# Designing an antibody Fv against Obscurin-like protein 1

The target is an Ig-like domain of human Obscurin-like protein 1.

Target sequence: PPVHIVDPREHVFVHAITSECVMLACEVDREDAPVRWYKDGQEVEESDFVVLENEGPHRRLVLPATQPSDGGEFQCVAGDECAYFTVTIT

Starting Fv, numbered sequentially along each chain: VH: QVQLVQSGAEVKKPGASVKVSCKASGYSSANDAFHWVRQAPGQGLEWMGRIYLAFRSIKYAPRLQDRVTMTRDTSTSTVYMELSSLRSEDTAVYYCARVDTPYRGRGEYWGQGTTVTVSS VL: DVVMTQSPLSLPVTLGQPASISCKSSQSLVSSDRYSDFNWFQQRPGQSPRRLIYEISNRVSGVPDRFSGSGSGTDFTLKISRVEAEDVGVYYCMQHRGVSFTFGQGTRLEIK

The two are predicted to dock like this:
């Protein structure tokens, strides 16, 4: 069955200061639905500096301690739907 | 000033479980990643997994994932590693560490190690 | 899985002489995700490990300049230009790839 992104439903803009924690959150309508995260068109892999979490219907990408280079254009992709985030770190 | 203080040495029998604690104190961020690394006598270092205080993500080394559980208590800034179904080859010093690349400005801190002996 | 292979495994050295330790990775360490890194660690007798070198060739603050790292692709080298008594211990190469650590087997440095 198709999966839908419940939230966010509009393009999200995030502004943060270097070393702050940034969390991008996406809610899907099925707790078992996988998502894929992209930054600037490249699929994100988890590391000590980029954390991927699922909790119930929630899907999160966390930047635990940001640097300016962590900013960019992010997408959460669930099935045929996308959520878009623009992150600016200063 | 950041210190990682681990629980004391343990002696266990095969088949038992052990739970090692690692308490962070000083100027430590709840957002830091904590790694567990063990070292059998006369052997090298083996990565076991990674946990956060602030985040739910936990990663285990594939070789150990069926037997290791990592938990945390944010109120005491403590992370835990539990290893079950112990075997003699699990005899090792177990370290917790906050190990990162220096370009992020974070320090490197290791606990003092916890000796776990598994013997019949 | 990445395998890190060190040589030699035992390295007796005369005080004041150079030492060299090699590490080969089963996969190239060229990082496309910027979160992979190649490191050298030192473990003195009775102590916890400590990082000496990050990003192949950068010394951690406080590490003496007699330590240097080099390499590319799959082949990496740690050099000590002039071995001192305090350098006794075991040296590990380590790849930090994503969230995981992969260590070499270790090279035991001893004074002859």
């Amino acid at each position: 069955p198709p999966v839908h992104i419940v939230d966010p439903r509009e393009h999200v803009f995030v502004h943060a200061i270097t070393s702050e924690c940034v969390m991008l959150a996406c809610e899907v309508d099925r707790e078992d639905a996988p998502v894929r995260w992209y930054k600037d068109g490249q699929e994100v892999e988890e590391s000590d500096f980029v954390v991927l979490e699922n909790e119930g219907p929630h899907r999160r990408l966390v930047l635990p301690a940001t640097q300016p280079s962590d900013g960019g254009e992010f997408q959460c992709v669930a099935g045929d739907e996308c959520a878009y985030f623009t992150v600016t770190i200063t | 000033q950041v210190q990682l203080v681990q629980s004391g040495a343990e002696v266990k029998k095969p088949g038992a479980s052990v739970k090692v604690s690692c308490k962070a104190s000083g100027y430590s961020s709840a957002n830091d990643a904590f790694h567990w690394v063990r070292q059998a006598p006369g052997q090298g270092l083996e990565w076991m997994g990674r946990i956060y205080l602030a985040f739910r993500s936990i990663k285990y080394a594939p070789r150990l994932q069926d037997r290791v559980t990592m938990t945390r208590d944010t109120s005491t800034s403590t992370v835990y590693m539990e290893l079950s179904s112990l075997r003699s080859e699990d005899t090792a010093v177990y370290y917790c560490a906050r190990v990162d690349t220096p370009y992020r400005g974070r320090g490197e801190y290791w606990g003092q190690g916890t000796t776990v002996t598994v013997s019949s | 899985d990445v395998v890190m292979t060190q040589s030699p495994l035992s390295l007796p050295v005369t005080l004041g002489q150079p030492a060299s330790i090699s590490c080969k990775s089963s996969q190239s360490l060229v990082s496309s995700d910027r979160y992979s890194d190649f490191n050298w660690f030192q473990q003195r007798p009775g102590q916890s490990p400590r990082r000496l070198i990050y990003e192949i060739s950068n010394r951690v603050s406080g590490v003496p300049d007699r330590f240097s790292g080099s390499g590319s692709g799959t082949d990496f080298t740690l050099k000590i230009s002039r071995v001192e008594a305090e350098d006794v211990g075991v040296y590990y190469c380590m790849q930090h790839r994503g969230v995981s650590f992969t260590f070499g087997q270790g090279t035991r440095l001893e004074i002859k």

All structures and binding outcomes here are computed predictions, not measurements.

## Candidate 1

Does heavy P102R leave binding increased, decreased or unchanged?

Prediction: Increased. The proline in CDR-H3 has no steady target contact, whereas arginine packs against target A65. Heavy V99 and T101 also gain contacts with target F49 and P64, respectively, suggesting that the whole loop sits better. The edit joins the running best.

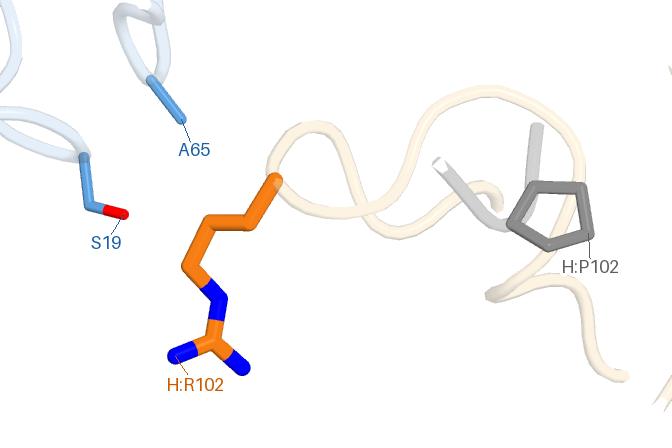
Heavy P102R near target S19 and A65, with the old binder overlaid on the new pose, the old side chain gray, the new orange and target residues blue. These views use one predicted model apiece and draw its polar contacts as dashes; the discussion ignores those that don't recur across predictions.

## Candidate 2

Are heavy T101N, heavy R104I and light G98H together affinity-enhancing or affinity-reducing?

Prediction: Expected to be strongly reducing. In the running best, heavy T101 and R104 both rest against target F49, and heavy R104 forms a salt bridge with target D70; light G98 only grazes the target. The edited Fv cannot be placed reliably, so contacts cannot show which edit is responsible.

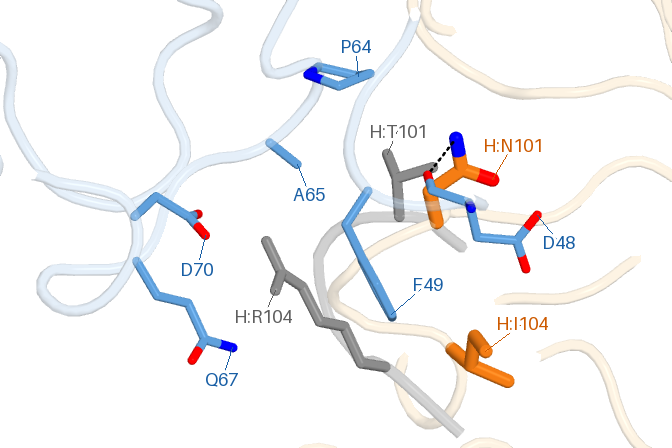
Heavy T101N and R104I with target D48, F49, P64, A65, Q67 and D70.

## Candidate 3

Is the heavy Y52W variant worth pursuing for binding?

Prediction: No, it is modelled to bind worse. This CDR-H2 tyrosine hydrogen-bonds to the backbone of target D48 and touches target V51. Tryptophan loses that bond and reaches target P64, whose backbone bond to heavy N31 disappears. The larger ring may crowd its neighbours.

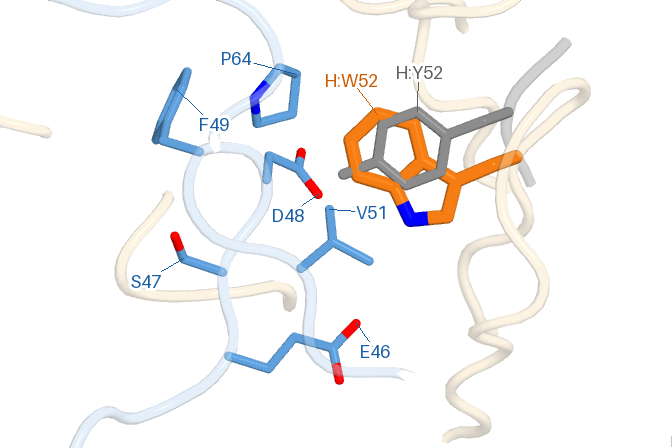
Heavy Y52W with target D48, V51 and P64.

## Candidate 4

What is the binding verdict on heavy Y52F?

Prediction: Favorable, with stronger binding expected. Phenylalanine also gives up the backbone hydrogen bond, but lies against target D48 and V51 without disturbing other contacts. The site seems to suit a ring of this size without needing the hydroxyl. The edit is carried forward.

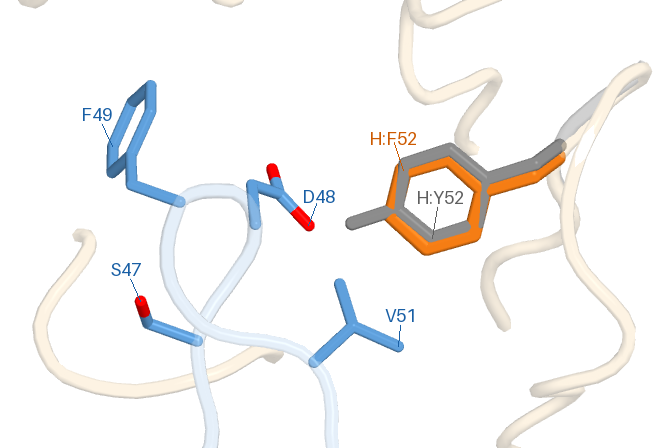
Heavy Y52F with target S47, D48, F49 and V51.

## Candidate 5

Is light R34T worth making?

Prediction: Not for binding; no real change is expected. This CDR-L1 arginine pairs with target D70 but also sits near the positive target K39. Threonine makes no steady contact, so losing both attraction and repulsion may even out. The edit is not kept.

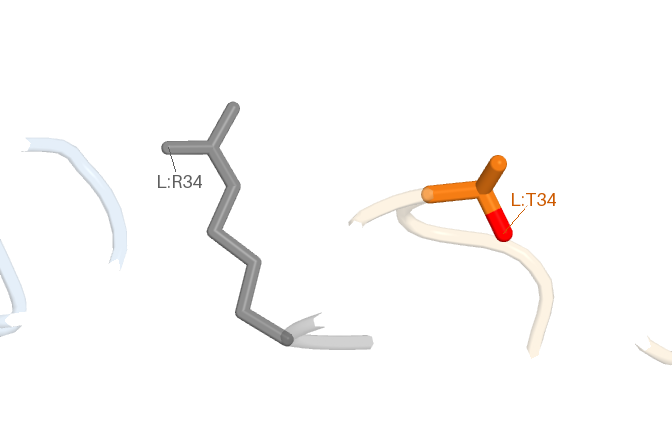
Light R34T, with the old binder overlaid on the new pose and no target residue close enough to draw.

## Candidate 6

What consequence does heavy F55K have for binding?

Prediction: Computed binding becomes much weaker. The CDR-H2 phenylalanine covers a hydrophobic patch of target C21, V62 and P64. Lysine merely brushes target E53 and E55, and heavy R56 loses its packing against both. A flexible, charged side chain is probably a poor cover for that patch.

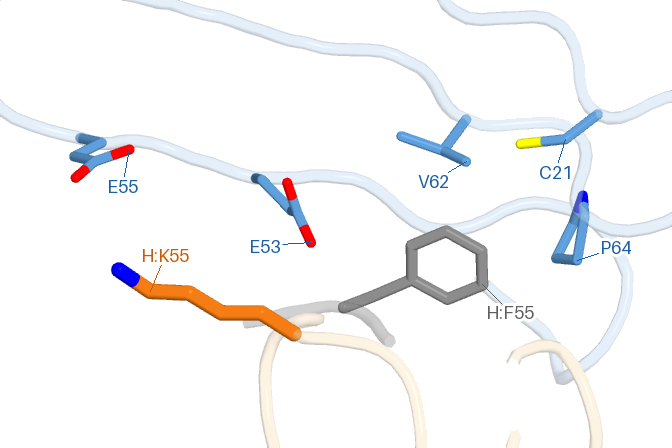
Heavy F55K with target C21, E53, E55, V62 and P64.

## Candidate 7

Is binding increased, decreased or unchanged by heavy S57P?

Prediction: Greatly decreased. The CDR-H2 serine hydrogen-bonds to target E46; proline instead touches target E53. Heavy R50 loses its salt bridge to target E46, and heavy F55 leaves target C21 and V62. Proline's constrained backbone may distort the loop.

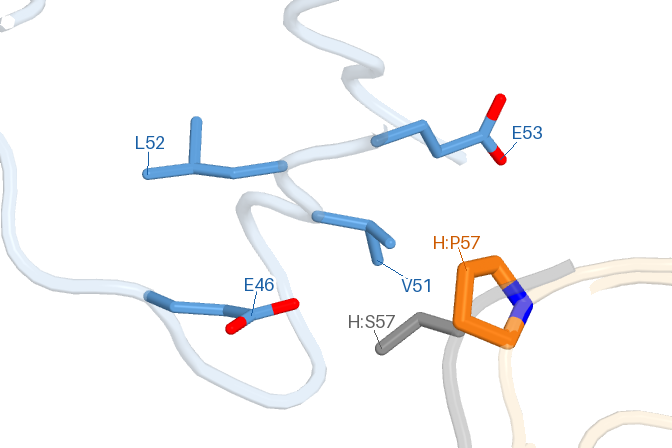
Heavy S57P with target E46, V51, L52 and E53.

## Candidate 8

Should heavy S57R enhance or reduce affinity?

Prediction: It is expected to reduce it. Arginine forms a salt bridge with target E46, touches target V51 and bonds through its backbone to target E53. However, heavy R50 loses its own bridge to target E46, and heavy R56 loses packing. The long side chain seems to gain at its neighbours' expense.

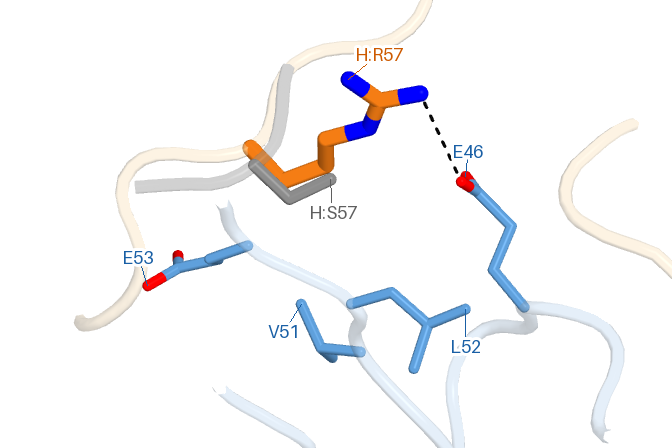
Heavy S57R with target E46, V51, L52 and E53.

## Candidate 9

Does heavy R104L merit pursuing for binding?

Prediction: No, weaker binding is expected. Leucine keeps this CDR-H3 position against target F49 but loses arginine's contact with target Q67, its bond to the target A65 backbone and its salt bridge with target D70. Hydrophobic contact alone appears insufficient here.

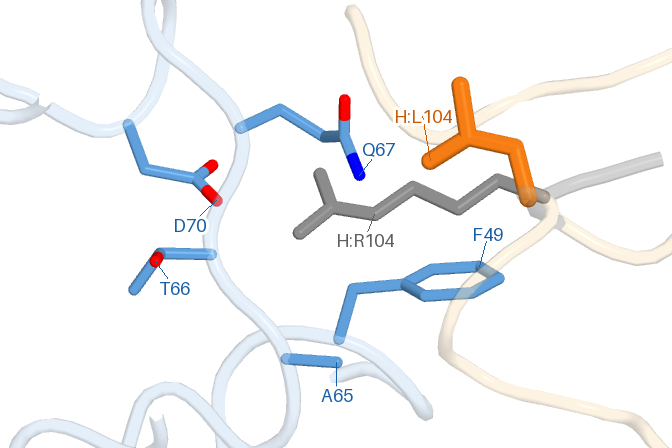
Heavy R104L with target F49, A65, Q67 and D70.

## Candidate 10

What is the verdict on light Y35W with light R97H?

Prediction: Indifferent, with no real change in modelled binding. Tryptophan extends tyrosine's contact with target F49 to target S47 and V50, while histidine in CDR-L3 gives up a glancing contact with target E45. Heavy R56 and R104 lose salt bridges, possibly offsetting the added packing. Neither edit is kept.

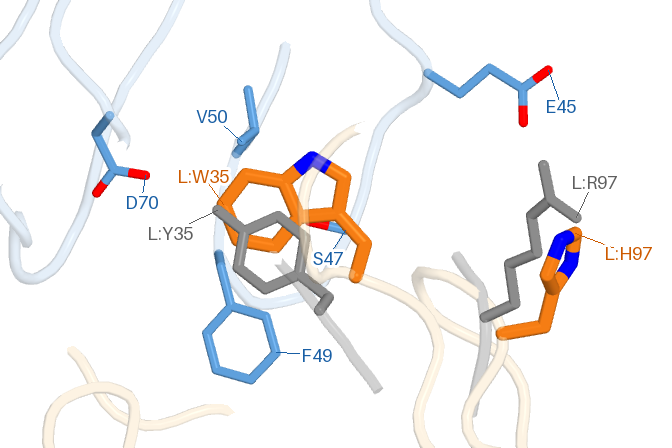
Light Y35W and R97H with target E45, S47, F49, V50 and D70.

## Candidate 11

Would light R34Y be worth it?

Prediction: Not for binding, which is expected to stay about the same. Tyrosine trades arginine's attraction to target D70 and repulsion from target K39 for a hydrogen bond to target Q42. As with threonine, the position seems to matter little. The running best stands.

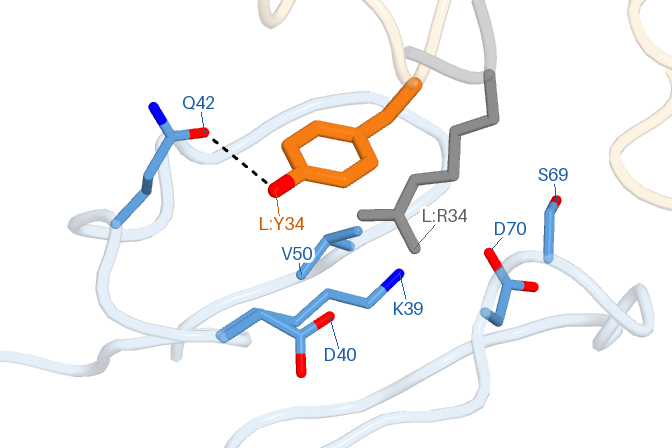
Light R34Y with target K39, Q42 and D70.

## Candidate 12

What do heavy E108Q, light S32R and light D37G together do to binding?

Prediction: Modelled binding becomes stronger. None of the original residues steadily contacts the target. Of the new ones, only light R32 in CDR-L1 does, packing against and hydrogen-bonding to target Q42. All three edits make the Fv more positive, which may suit this acidic surface, but none can be credited alone. All enter the running best.

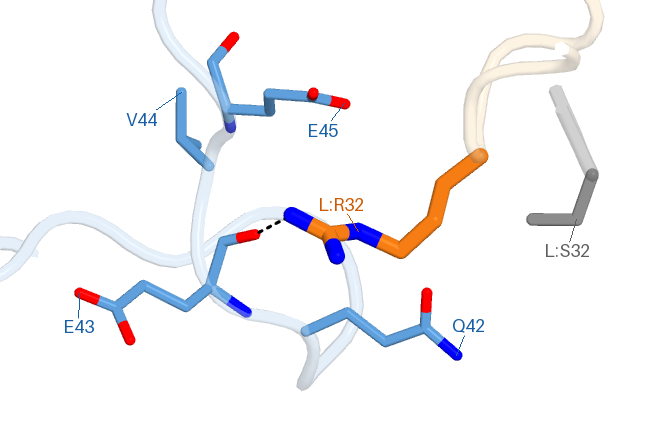
Light S32R near target Q42, E43, V44 and E45, with the old binder overlaid on the new pose.

## Candidate 13

Does heavy S28N increase binding, decrease it or leave it unchanged?

Prediction: Essentially unchanged. Neither serine nor asparagine at this CDR-H1 position makes a lasting target contact, which probably explains the tolerance. The edit is dropped.

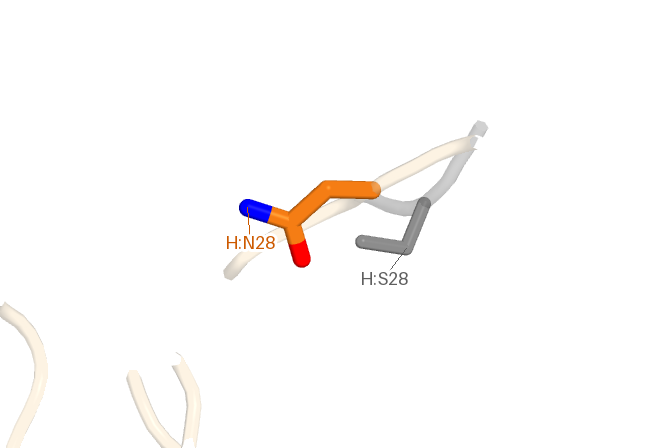
Heavy S28N, with no target residue close enough to draw.

## Candidate 14

Is the pair light L29V and light R34G affinity-enhancing or affinity-reducing?

Prediction: Expected to be slightly enhancing. Neither CDR-L1 position steadily touches the target, in the running best or after editing. Heavy R104 gains a bond to the target A65 backbone while light R32 loses one to target Q42, so contacts do not clearly explain the gain. Both edits are carried forward.

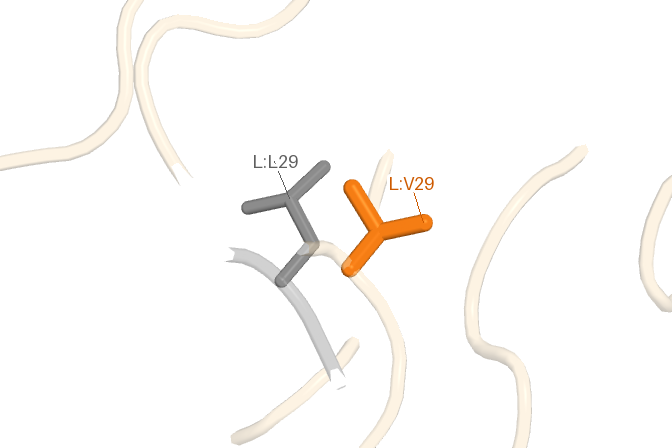
Light L29V, with no target residue close enough to draw.

## Candidate 15

Is heavy S57I worth pursuing for binding?

Prediction: No, it is computed to bind worse. In the running best, the serine's backbone bonds to target E53. Isoleucine replaces this with packing against target V51 and E53, and heavy R56 also loses its backbone bond to target E53. Together with proline and arginine, this suggests the loop needs a small, unconstrained residue here.

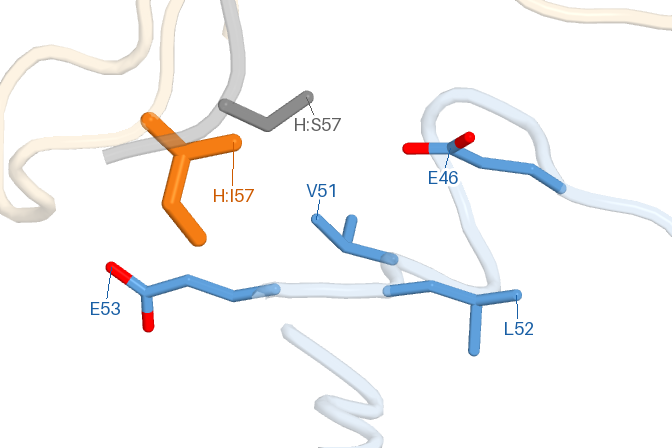
Heavy S57I with target E46, V51, L52 and E53.

## Candidate 16

What is the binding verdict on heavy S29A, F52Y and R106K together?

Prediction: Indifferent; no real change is expected. Heavy positions 29 and 106 have no steady target contact before or after. The restored tyrosine bonds to the target D48 backbone again, with no net benefit in this combination. The edits are not adopted.

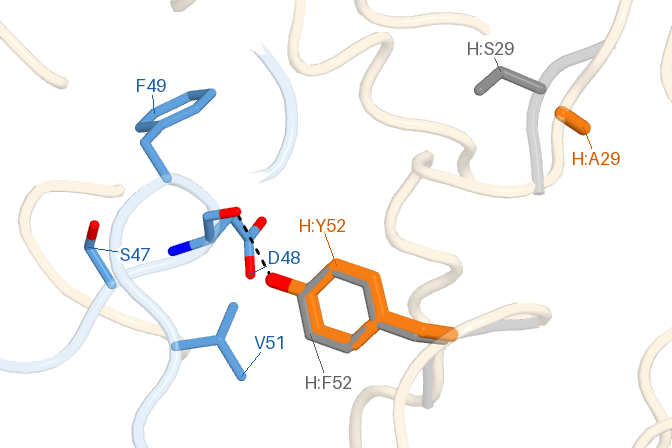
Heavy F52Y and S29A with target S47, D48, F49 and V51.

## Candidate 17

Are heavy H35Y and R56H worth making together?

Prediction: Probably not; binding is predicted to fall sharply. Tyrosine in CDR-H1 keeps a hydrogen bond to target D48 and adds bulk against it. Histidine in CDR-H2 replaces the salt bridge to target E55 with a hydrogen bond. Heavy R104 also loses contact with target A65 and Q67. Crowding, lost charge or both could be responsible.

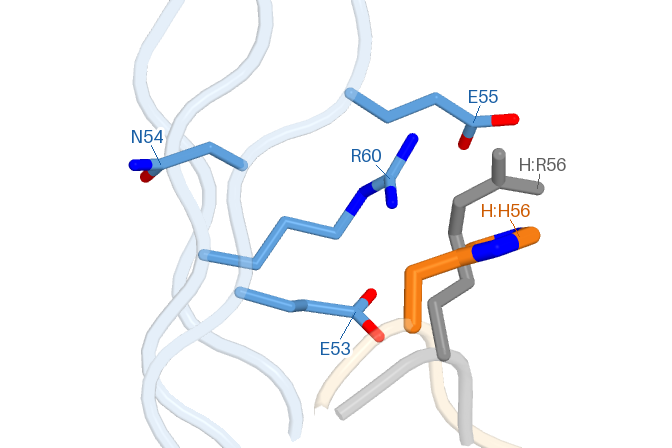
Heavy R56H with target E53, N54, E55 and R60.

## Candidate 18

What consequence do heavy F52Y and R106Y have for binding?

Prediction: Computed binding becomes slightly weaker. Heavy Y52 regains the bond to the target D48 backbone, and heavy position 106 still lacks steady contact. Hydrogen bonds from heavy S57 to target E53 and heavy R104 to target A65 disappear, which may explain the dip, though neither edit is isolated. The running best stands.

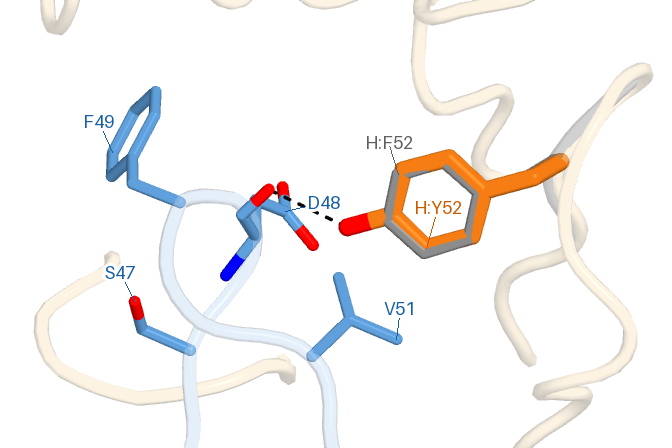
Heavy F52Y with target S47, D48, F49 and V51.

## The final design

Candidate 14 is the overall best, carrying heavy Y52F, P102R and E108Q with light L29V, S32R, R34G and D37G. It is predicted to bind far better than the start, with a confidently modelled interface.

Final sequence: VH: QVQLVQSGAEVKKPGASVKVSCKASGYSSANDAFHWVRQAPGQGLEWMGRIFLAFRSIKYAPRLQDRVTMTRDTSTSTVYMELSSLRSEDTAVYYCARVDTRYRGRGQYWGQGTTVTVSS VL: DVVMTQSPLSLPVTLGQPASISCKSSQSVVSRDGYSGFNWFQQRPGQSPRRLIYEISNRVSGVPDRFSGSGSGTDFTLKISRVEAEDVGVYYCMQHRGVSFTFGQGTRLEIK

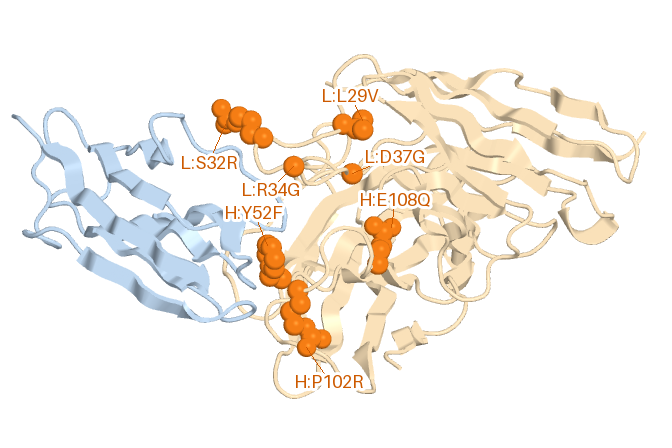
The whole final complex, with the target pale blue, the binder pale orange and side chains that differ from the start as orange spheres.

## What this target wants from a binder

The predictions favor nonpolar packing bordered by positive charge. Phenylalanine suits heavy 52, against target D48 and V51, and heavy 55, over target C21, V62 and P64. Serine is preferred at heavy 57. Arginine suits heavy 102, beside target A65, and heavy 104, where it both packs against target F49 and pairs with target D70.

The best model also meets target D48 with heavy H35, heavy R50 and light H96, target E46 with heavy K59, target E55 with heavy R56, and target E45 with light R32 and R97, although none of these is tested alone. Heavy 28 and light 34 appear tolerant.

The predictions argue against tryptophan at heavy 52, lysine at heavy 55, proline or bulky residues at heavy 57, purely hydrophobic residues at heavy 104, and combining heavy H35Y with R56H. They give little reason to add a contact if it costs CDR-H2 or CDR-H3 its existing fit.